# Reading the interface of a minibinder for a Sel1 repeat protein

The target is a Sel1 repeat family protein, or possibly one domain of it, from a Pseudomonadota bacterium.

Target sequence: MKPNFSRPKNPSATYLVLSLLAMLSAPGASAEEPALDLFAPPAAEISAEEKKLAEAVDLLGSGDKAKQKRGFRQAKLLADSGLEGAQLKVSEAYLAGWGVPKDPAAAWGWYEKAAAQGSARALHLLSLRFRYGCGVKKDLVKAEDYLKRAKAYAKPEEVQAMETSAEGCGQFRKK

The site combines a largely hydrophobic helix near the N terminus, the proline-rich loop after it, and a more polar surface formed by later helices. The binder has 66 residues and two helices.

Starting sequence: GLSPGGRRRERERRERNRMLRKLAARLIYLAQEYDAQVASGNASDKELMKYIKMMLEVIKMMLALM

Predicted starting complex, target first:
Amino acid sequence: MKPNFSRPKNPSATYLVLSLLAMLSAPGASAEEPALDLFAPPAAEISAEEKKLAEAVDLLGSGDKAKQKRGFRQAKLLADSGLEGAQLKVSEAYLAGWGVPKDPAAAWGWYEKAAAQGSARALHLLSLRFRYGCGVKKDLVKAEDYLKRAKAYAKPEEVQAMETSAEGCGQFRKK
Amino acid sequence: GLSPGGRRRERERRERNRMLRKLAARLIYLAQEYDAQVASGNASDKELMKYIKMMLEVIKMMLALM
Repeated sequence: MKPNFSRPKNPSATYLVLSLLAMLSAPGASAEEPALDLFAPPAAEISAEEKKLAEAVDLLGSGDKAKQKRGFRQAKLLADSGLEGAQLKVSEAYLAGWGVPKDPAAAWGWYEKAAAQGSARALHLLSLRFRYGCGVKKDLVKAEDYLKRAKAYAKPEEVQAMETSAEGCGQFRKK
Repeated sequence: GLSPGGRRRERERRERNRMLRKLAARLIYLAQEYDAQVASGNASDKELMKYIKMMLEVIKMMLALM
């Protein structure tokens, strides 16, 4: 949403935020200074990398061990390149043993990388980890920080789910 | 193609811009909810202050990325 043609006399918070975002947005000047459009929806475009991830996810979900190994390899390459969705999927594969032997420590390492990129899901899972002490010493200060950051990146429907979820460490234990 | 340093810088810029867009969408949402609460006339000052604090935290996170 963008500011309208006229400025209201008593600006709403929406108007003020839209004006701020317009001031912070910048057209691209070069490949090193790409355009920043703060009004673009975060998922407005599907990159070629995201399409390749979807293919890897299909392989991981196939139930065929050979396909799962290929899917993990493809997802891992994308995760190494920094694709957030791939980092989440690699984390899940390590927890479940999809195409790779189970390795919960590796899974947490990949969740931390996704969280560093603003993954609301990864941030929320890390908040639960520290709230309940799942493989780490309980730390409610870290848990609160992770949760606050998760809510800042989350879509509104995801925030509501975070507020209703109260689980121990069971979601991190896979057989 | 690009050098290893050039590929890393491009990836980091794309990731930063993506994170900024997520935070901007959240900030717009919070501002709309704040305005709806003000328009309803039913929200206490304490409830409205919660929205202001959330918006300020999002702005702080955006500025840290810039």

Every structure and effect on binding described here comes from computation, not experiment. Each mutant is built on and compared with the reference, the best design so far.

## 1. p.Arg11Asn/p.Ala31Leu

When p.Arg11Asn/p.Ala31Leu is applied, contact with the target is predicted to weaken greatly. In the reference, binder Arg11 hydrogen-bonds to the backbone of target Ser81, while binder Ala31 nestles against target Ala13, Thr14 and Val17. The mutant cannot be placed reliably. Leucine may overfill the space at position 31, but the two mutations are not separated. The starting design remains the reference.

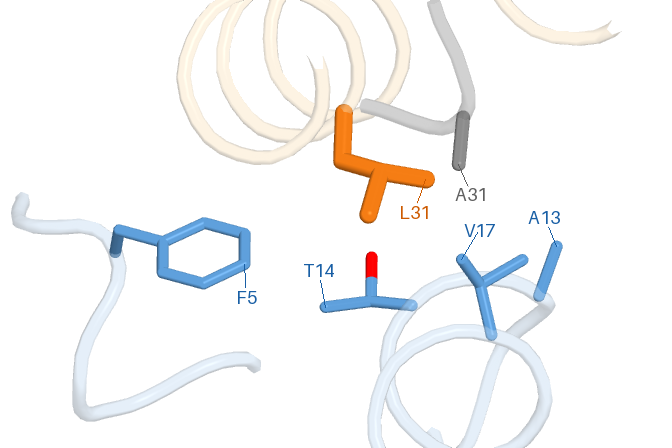
The p.Ala31Leu site, with the old side chain gray, the new one orange, and target Phe5, Ala13, Thr14 and Val17 blue. The close-ups each come from a single predicted structure, whose polar contacts are dashed; a bond that most other predictions lack is treated as absent in the text.

## 2. p.Glu15Arg/p.Ala25Arg/p.Glu47Thr

Once p.Glu15Arg/p.Ala25Arg/p.Glu47Thr is in the sequence, predicted affinity is higher. On the binder's first helix, Arg15 keeps glutamate's contact with target Gln117 and adds a hydrogen bond. Where Ala25 only grazes target Pro42, Arg25 lies against it and hydrogen-bonds to the backbone of target Ala40. Position 47 makes no lasting contact either way. Arginine's reach plausibly helps, although binder Arg21 and Ala31 each lose a hydrogen bond. This mutant becomes the reference.

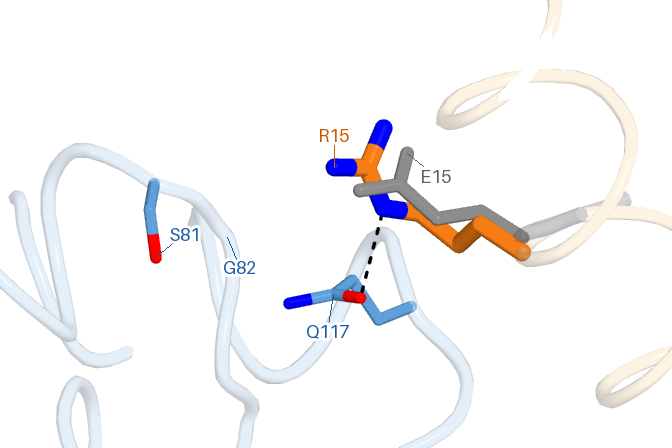
The p.Glu15Arg site with target Ser81, Gly82 and Gln117.

## 3. p.Arg15Asn/p.Leu27Tyr

For the p.Arg15Asn/p.Leu27Tyr mutant, the modelled strength of binding stays about the same. Asn15 keeps the hydrogen bond to target Gln117 but loses arginine's packing. Leu27 rests on target Val17, whereas the larger Tyr27 meets target Thr14 and Leu18, and the binder shifts. Contacts seem to be exchanged without net gain, and neither mutation is kept.

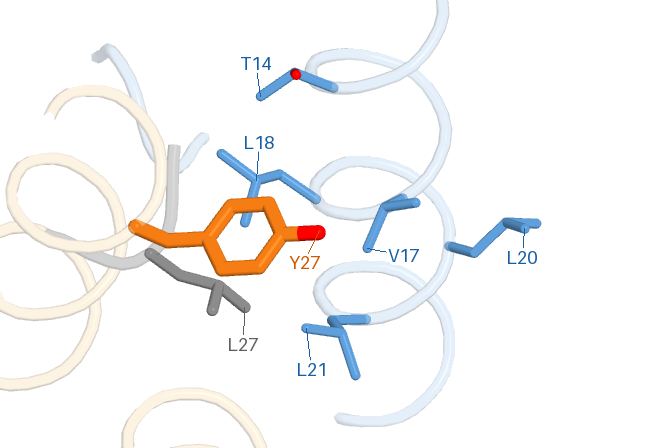
The p.Leu27Tyr site with target Thr14, Val17, Leu18, Leu20 and Leu21.

## 4. p.Lys50Ser

When introduced into this binder, p.Lys50Ser improves predicted binding. Neither lysine nor serine at this second-helix position engages the target steadily, and binder Leu20 loses its contact with target Leu36. The contacts do not explain the gain. Ser50 joins the reference.

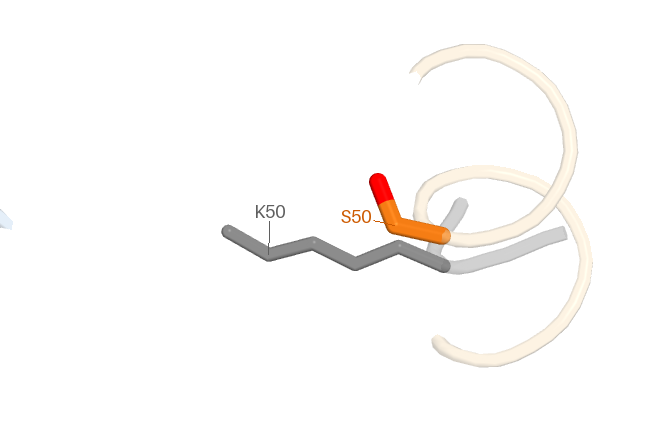
The p.Lys50Ser site, with no target residue close enough to draw.

## 5. p.Lys46Glu

When p.Lys46Glu is applied, binding is expected to persist essentially unchanged. The mutation reverses a charge on the second helix, but neither side chain holds a contact with the target, which may explain the tolerance. The reference keeps Lys46.

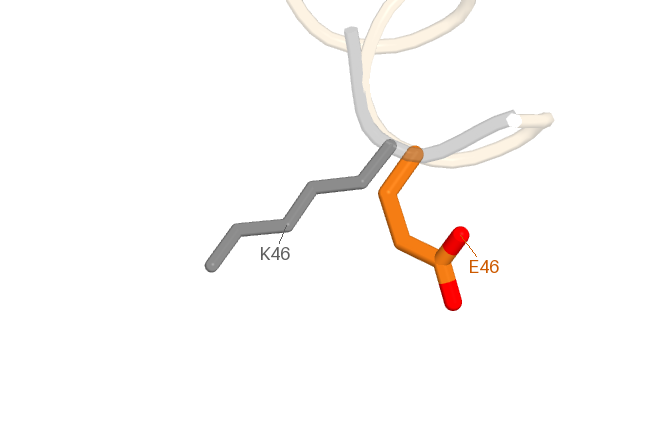
The p.Lys46Glu site, with no target residue within drawing range.

## 6. p.Lys46Glu/p.Lys60Met

Once p.Lys46Glu/p.Lys60Met is in the sequence, computed affinity is higher. Neither position touches the target consistently, before or after, but nearby binder Glu57 gains contact with target Lys148. Because p.Lys46Glu alone is neutral, the gain points to Met60, by itself or together with Glu46. Removing positive charge might ease the approach to the target's lysine. Both mutations are carried forward.

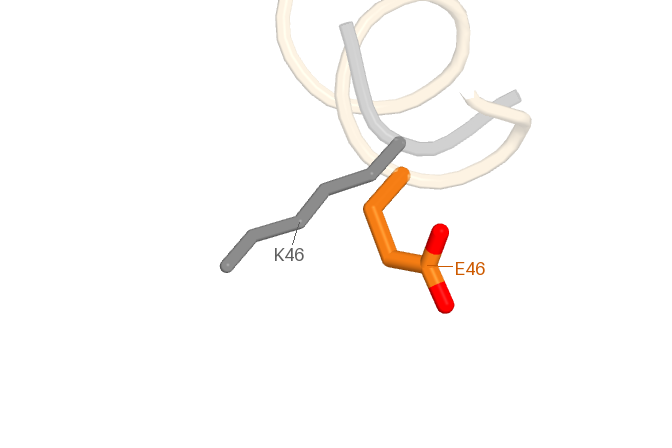
The p.Lys46Glu site in this double mutant, with no target residue near enough to show.

## 7. p.Leu27Tyr

For the p.Leu27Tyr mutant, the predicted strength of binding shrinks. Tyrosine retains leucine's contact with target Val17 and adds Thr14 and Leu18, but the binder shifts again, and its Ala24 and Ile28 both lose target Leu21. The bulky ring appears to gain contacts at its neighbours' expense. With mutant 3, this suggests that tyrosine is at best tolerated. Leu27 stays.

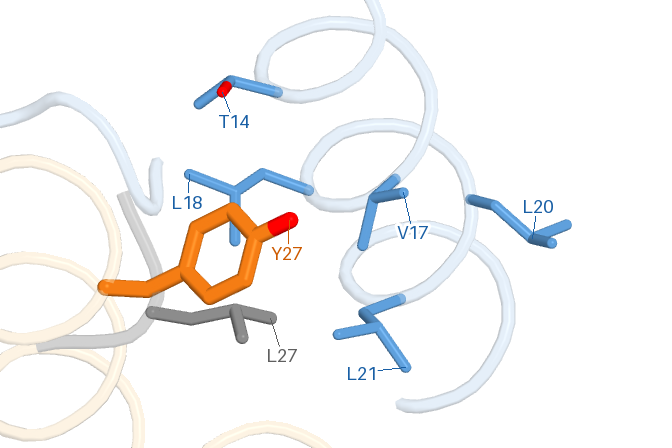
The lone p.Leu27Tyr mutation beside target Thr14, Val17, Leu18, Leu20 and Leu21.

## 8. p.Arg25Ile

Introduced into this binder, p.Arg25Ile impairs modelled binding. Isoleucine's shorter side chain cannot donate a hydrogen bond, and arginine's links to target Ala40 and Pro42 disappear. Binder Arg21 also loses target Ala40. This single mutation supports the idea that Arg25 secures the target's loop, and the reference retains it.

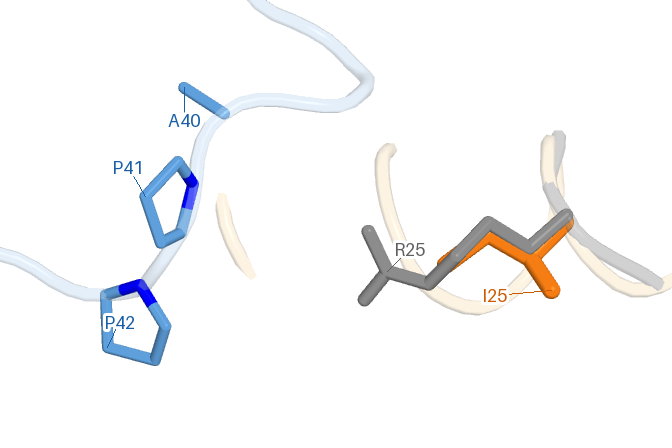
The p.Arg25Ile site with target Ala40, Pro41 and Pro42.

## 9. p.Gly5Arg/p.Glu57Met

When p.Gly5Arg/p.Glu57Met is applied, the hold on the target is expected to weaken sharply. Binder position 5 has no stable contact in either form, and Met57 lies against target Lys148 just as Glu57 does, so the contacts leave the drop unexplained. Losing a negative charge beside that lysine could matter, but so could Arg5. Neither is kept.

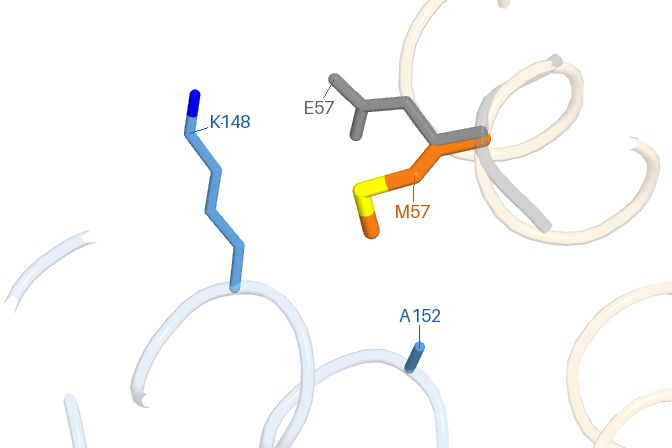
The p.Glu57Met site with target Lys148 and Ala152.

## 10. p.Ala31Gly

Once p.Ala31Gly is in the sequence, predicted affinity is roughly unchanged. Removing the methyl group gives up packing against target Ala13, Thr14 and Val17, while the glycine backbone hydrogen-bonds to Thr14, perhaps compensating. Either small residue seems to fit, and the reference keeps alanine.

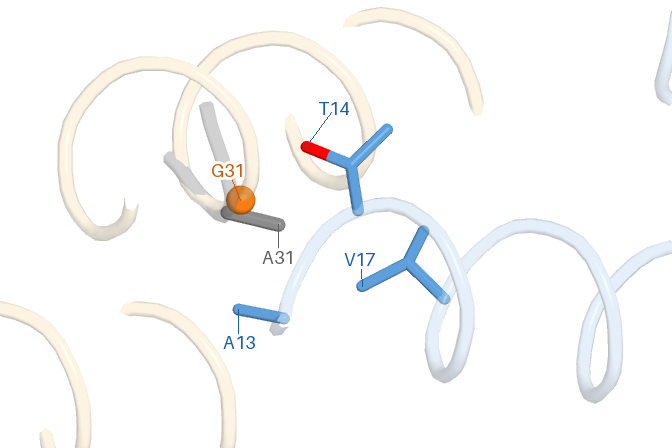
The p.Ala31Gly site with target Ala13, Thr14 and Val17.

## 11. p.Leu27Lys

For the p.Leu27Lys mutant, the computed strength of binding falls steeply. Leu27 sits against target Val17 on the hydrophobic helix, and with lysine no dependable arrangement of the complex emerges. A likely reason is the cost of burying a charge among nonpolar side chains. The reference stands.

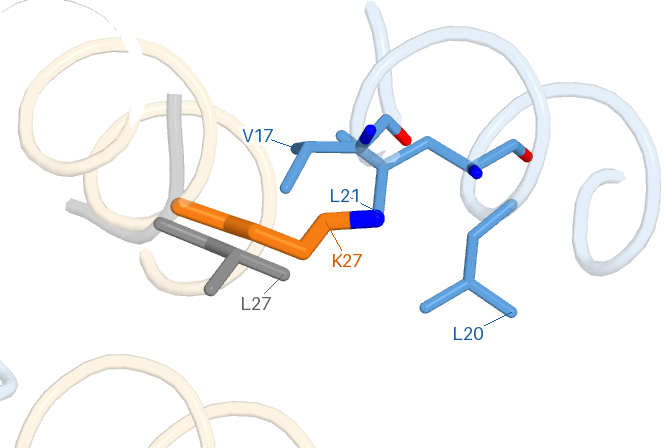
The p.Leu27Lys mutant laid onto the reference's pose, with target Val17, Leu20 and Leu21.

## 12. p.Leu23Trp

When introduced into this binder, p.Leu23Trp severely impairs predicted binding. Leucine fits against target Ala152 and Tyr153, while tryptophan meets target Gln117 instead. Binder Met19 and Lys22 also lose target Tyr153, and binder Arg25 loses its hydrogen bond to the loop. Although new contacts form elsewhere, the indole ring seems too large to preserve this cluster. Leu23 is retained.

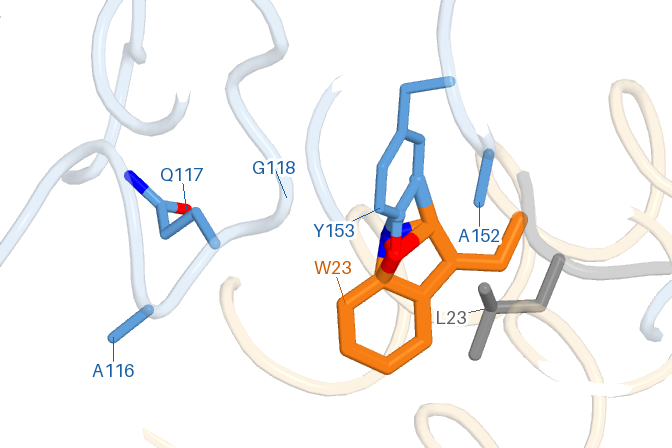
The p.Leu23Trp site with target Ala116, Gln117, Gly118, Ala152 and Tyr153.

## 13. p.Arg8Glu/p.Arg26Glu/p.Ser50Glu

When p.Arg8Glu/p.Arg26Glu/p.Ser50Glu is applied, contact with the target is predicted to weaken greatly. Of these binder residues, only Arg26 engages the target steadily, hydrogen-bonding to the Lys151 backbone and resting on Ala152. Glutamate does neither, and binder Lys22 and Leu23 lose target Tyr153 and Ala152, respectively. Position 26 is the natural suspect, though the large shift toward negative charge may contribute. All three mutations are discarded.

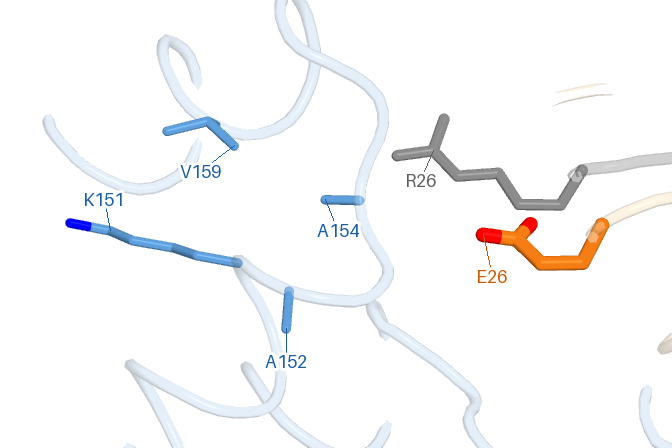
The p.Arg26Glu site with target Lys151, Ala152, Ala154 and Val159.

## 14. p.Leu23Tyr/p.Ala31His

Once p.Leu23Tyr/p.Ala31His is in the sequence, expected affinity is much lower. Rings replace both the leucine facing target Ala152 and Tyr153 and the alanine facing target Ala13, Thr14 and Val17. The complex cannot be modelled with confidence. Crowding would fit mutants 1 and 12, but either position could be responsible. The reference is unchanged.

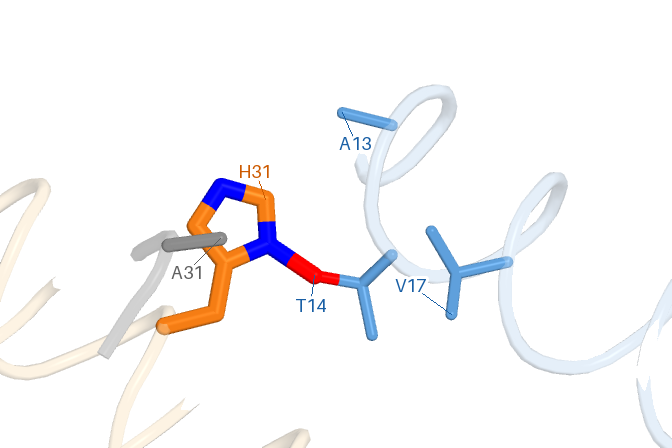
The p.Ala31His site with target Ala13, Thr14 and Val17.

## 15. p.Arg18Lys/p.Ile28Pro

For the p.Arg18Lys/p.Ile28Pro mutant, the modelled strength of binding shrinks. Binder position 18 trades a glancing contact with target Gln117 for one with Glu84. Pro28 keeps isoleucine's contacts with target Leu18 and Leu21 and adds Val17, so lost packing is no explanation. Proline, lacking a backbone NH, may strain the first helix, though its effect is not isolated. Neither mutation is adopted.

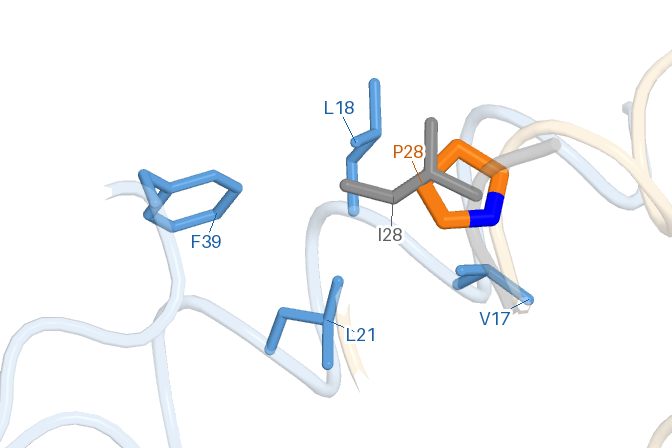
The p.Ile28Pro site with target Val17, Leu18, Leu21 and Phe39.

## What this target wants from a binder

The best design is mutant 6, predicted to bind far better than the start, with a confidently modelled interface. It carries p.Glu15Arg/p.Ala25Arg/p.Lys46Glu/p.Glu47Thr/p.Lys50Ser/p.Lys60Met.

Final sequence: GLSPGGRRRERERRRRNRMLRKLARRLIYLAQEYDAQVASGNASDETLMSYIKMMLEVIMMMLALM

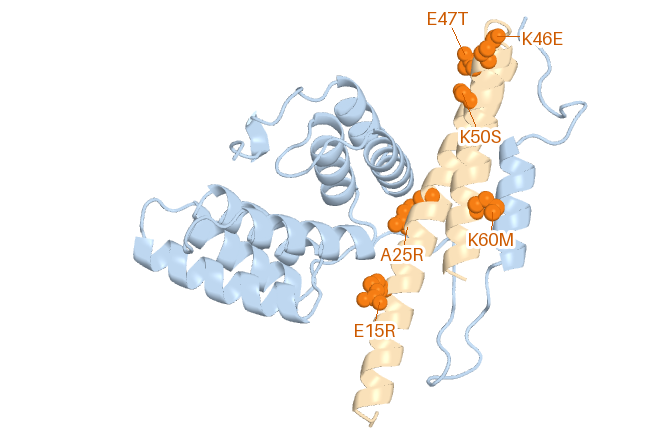
The final complex, with the target pale blue, the binder pale orange, and side chains that differ from the start as orange spheres.

The predictions favor medium-sized aliphatic side chains at the centre of the binder's first helix: Leu23 against target Ala152 and Tyr153, and Leu27 and Ile28 along the target's hydrophobic helix. Position 31 suits alanine or glycine. They also favor long hydrogen-bond donors that reach the target's backbone, namely Arg25 and, less certainly, Arg26. On the second helix, they favor replacing lysine with Ser50 and Met60, and possibly keeping Glu57 acidic.

Other modelled contacts go untested: binder Lys22 forms a salt bridge with target Glu84, binder Asp35 hydrogen-bonds to target Ala13 and Thr14, and binder Ile59, Met61 and Met62 add nonpolar packing.

The predictions argue against aromatic bulk at position 23, lysine or tyrosine at 27, and isoleucine at 25. On the weaker evidence of combined mutations, they also disfavor glutamate at 26, proline at 28 and large side chains at 31.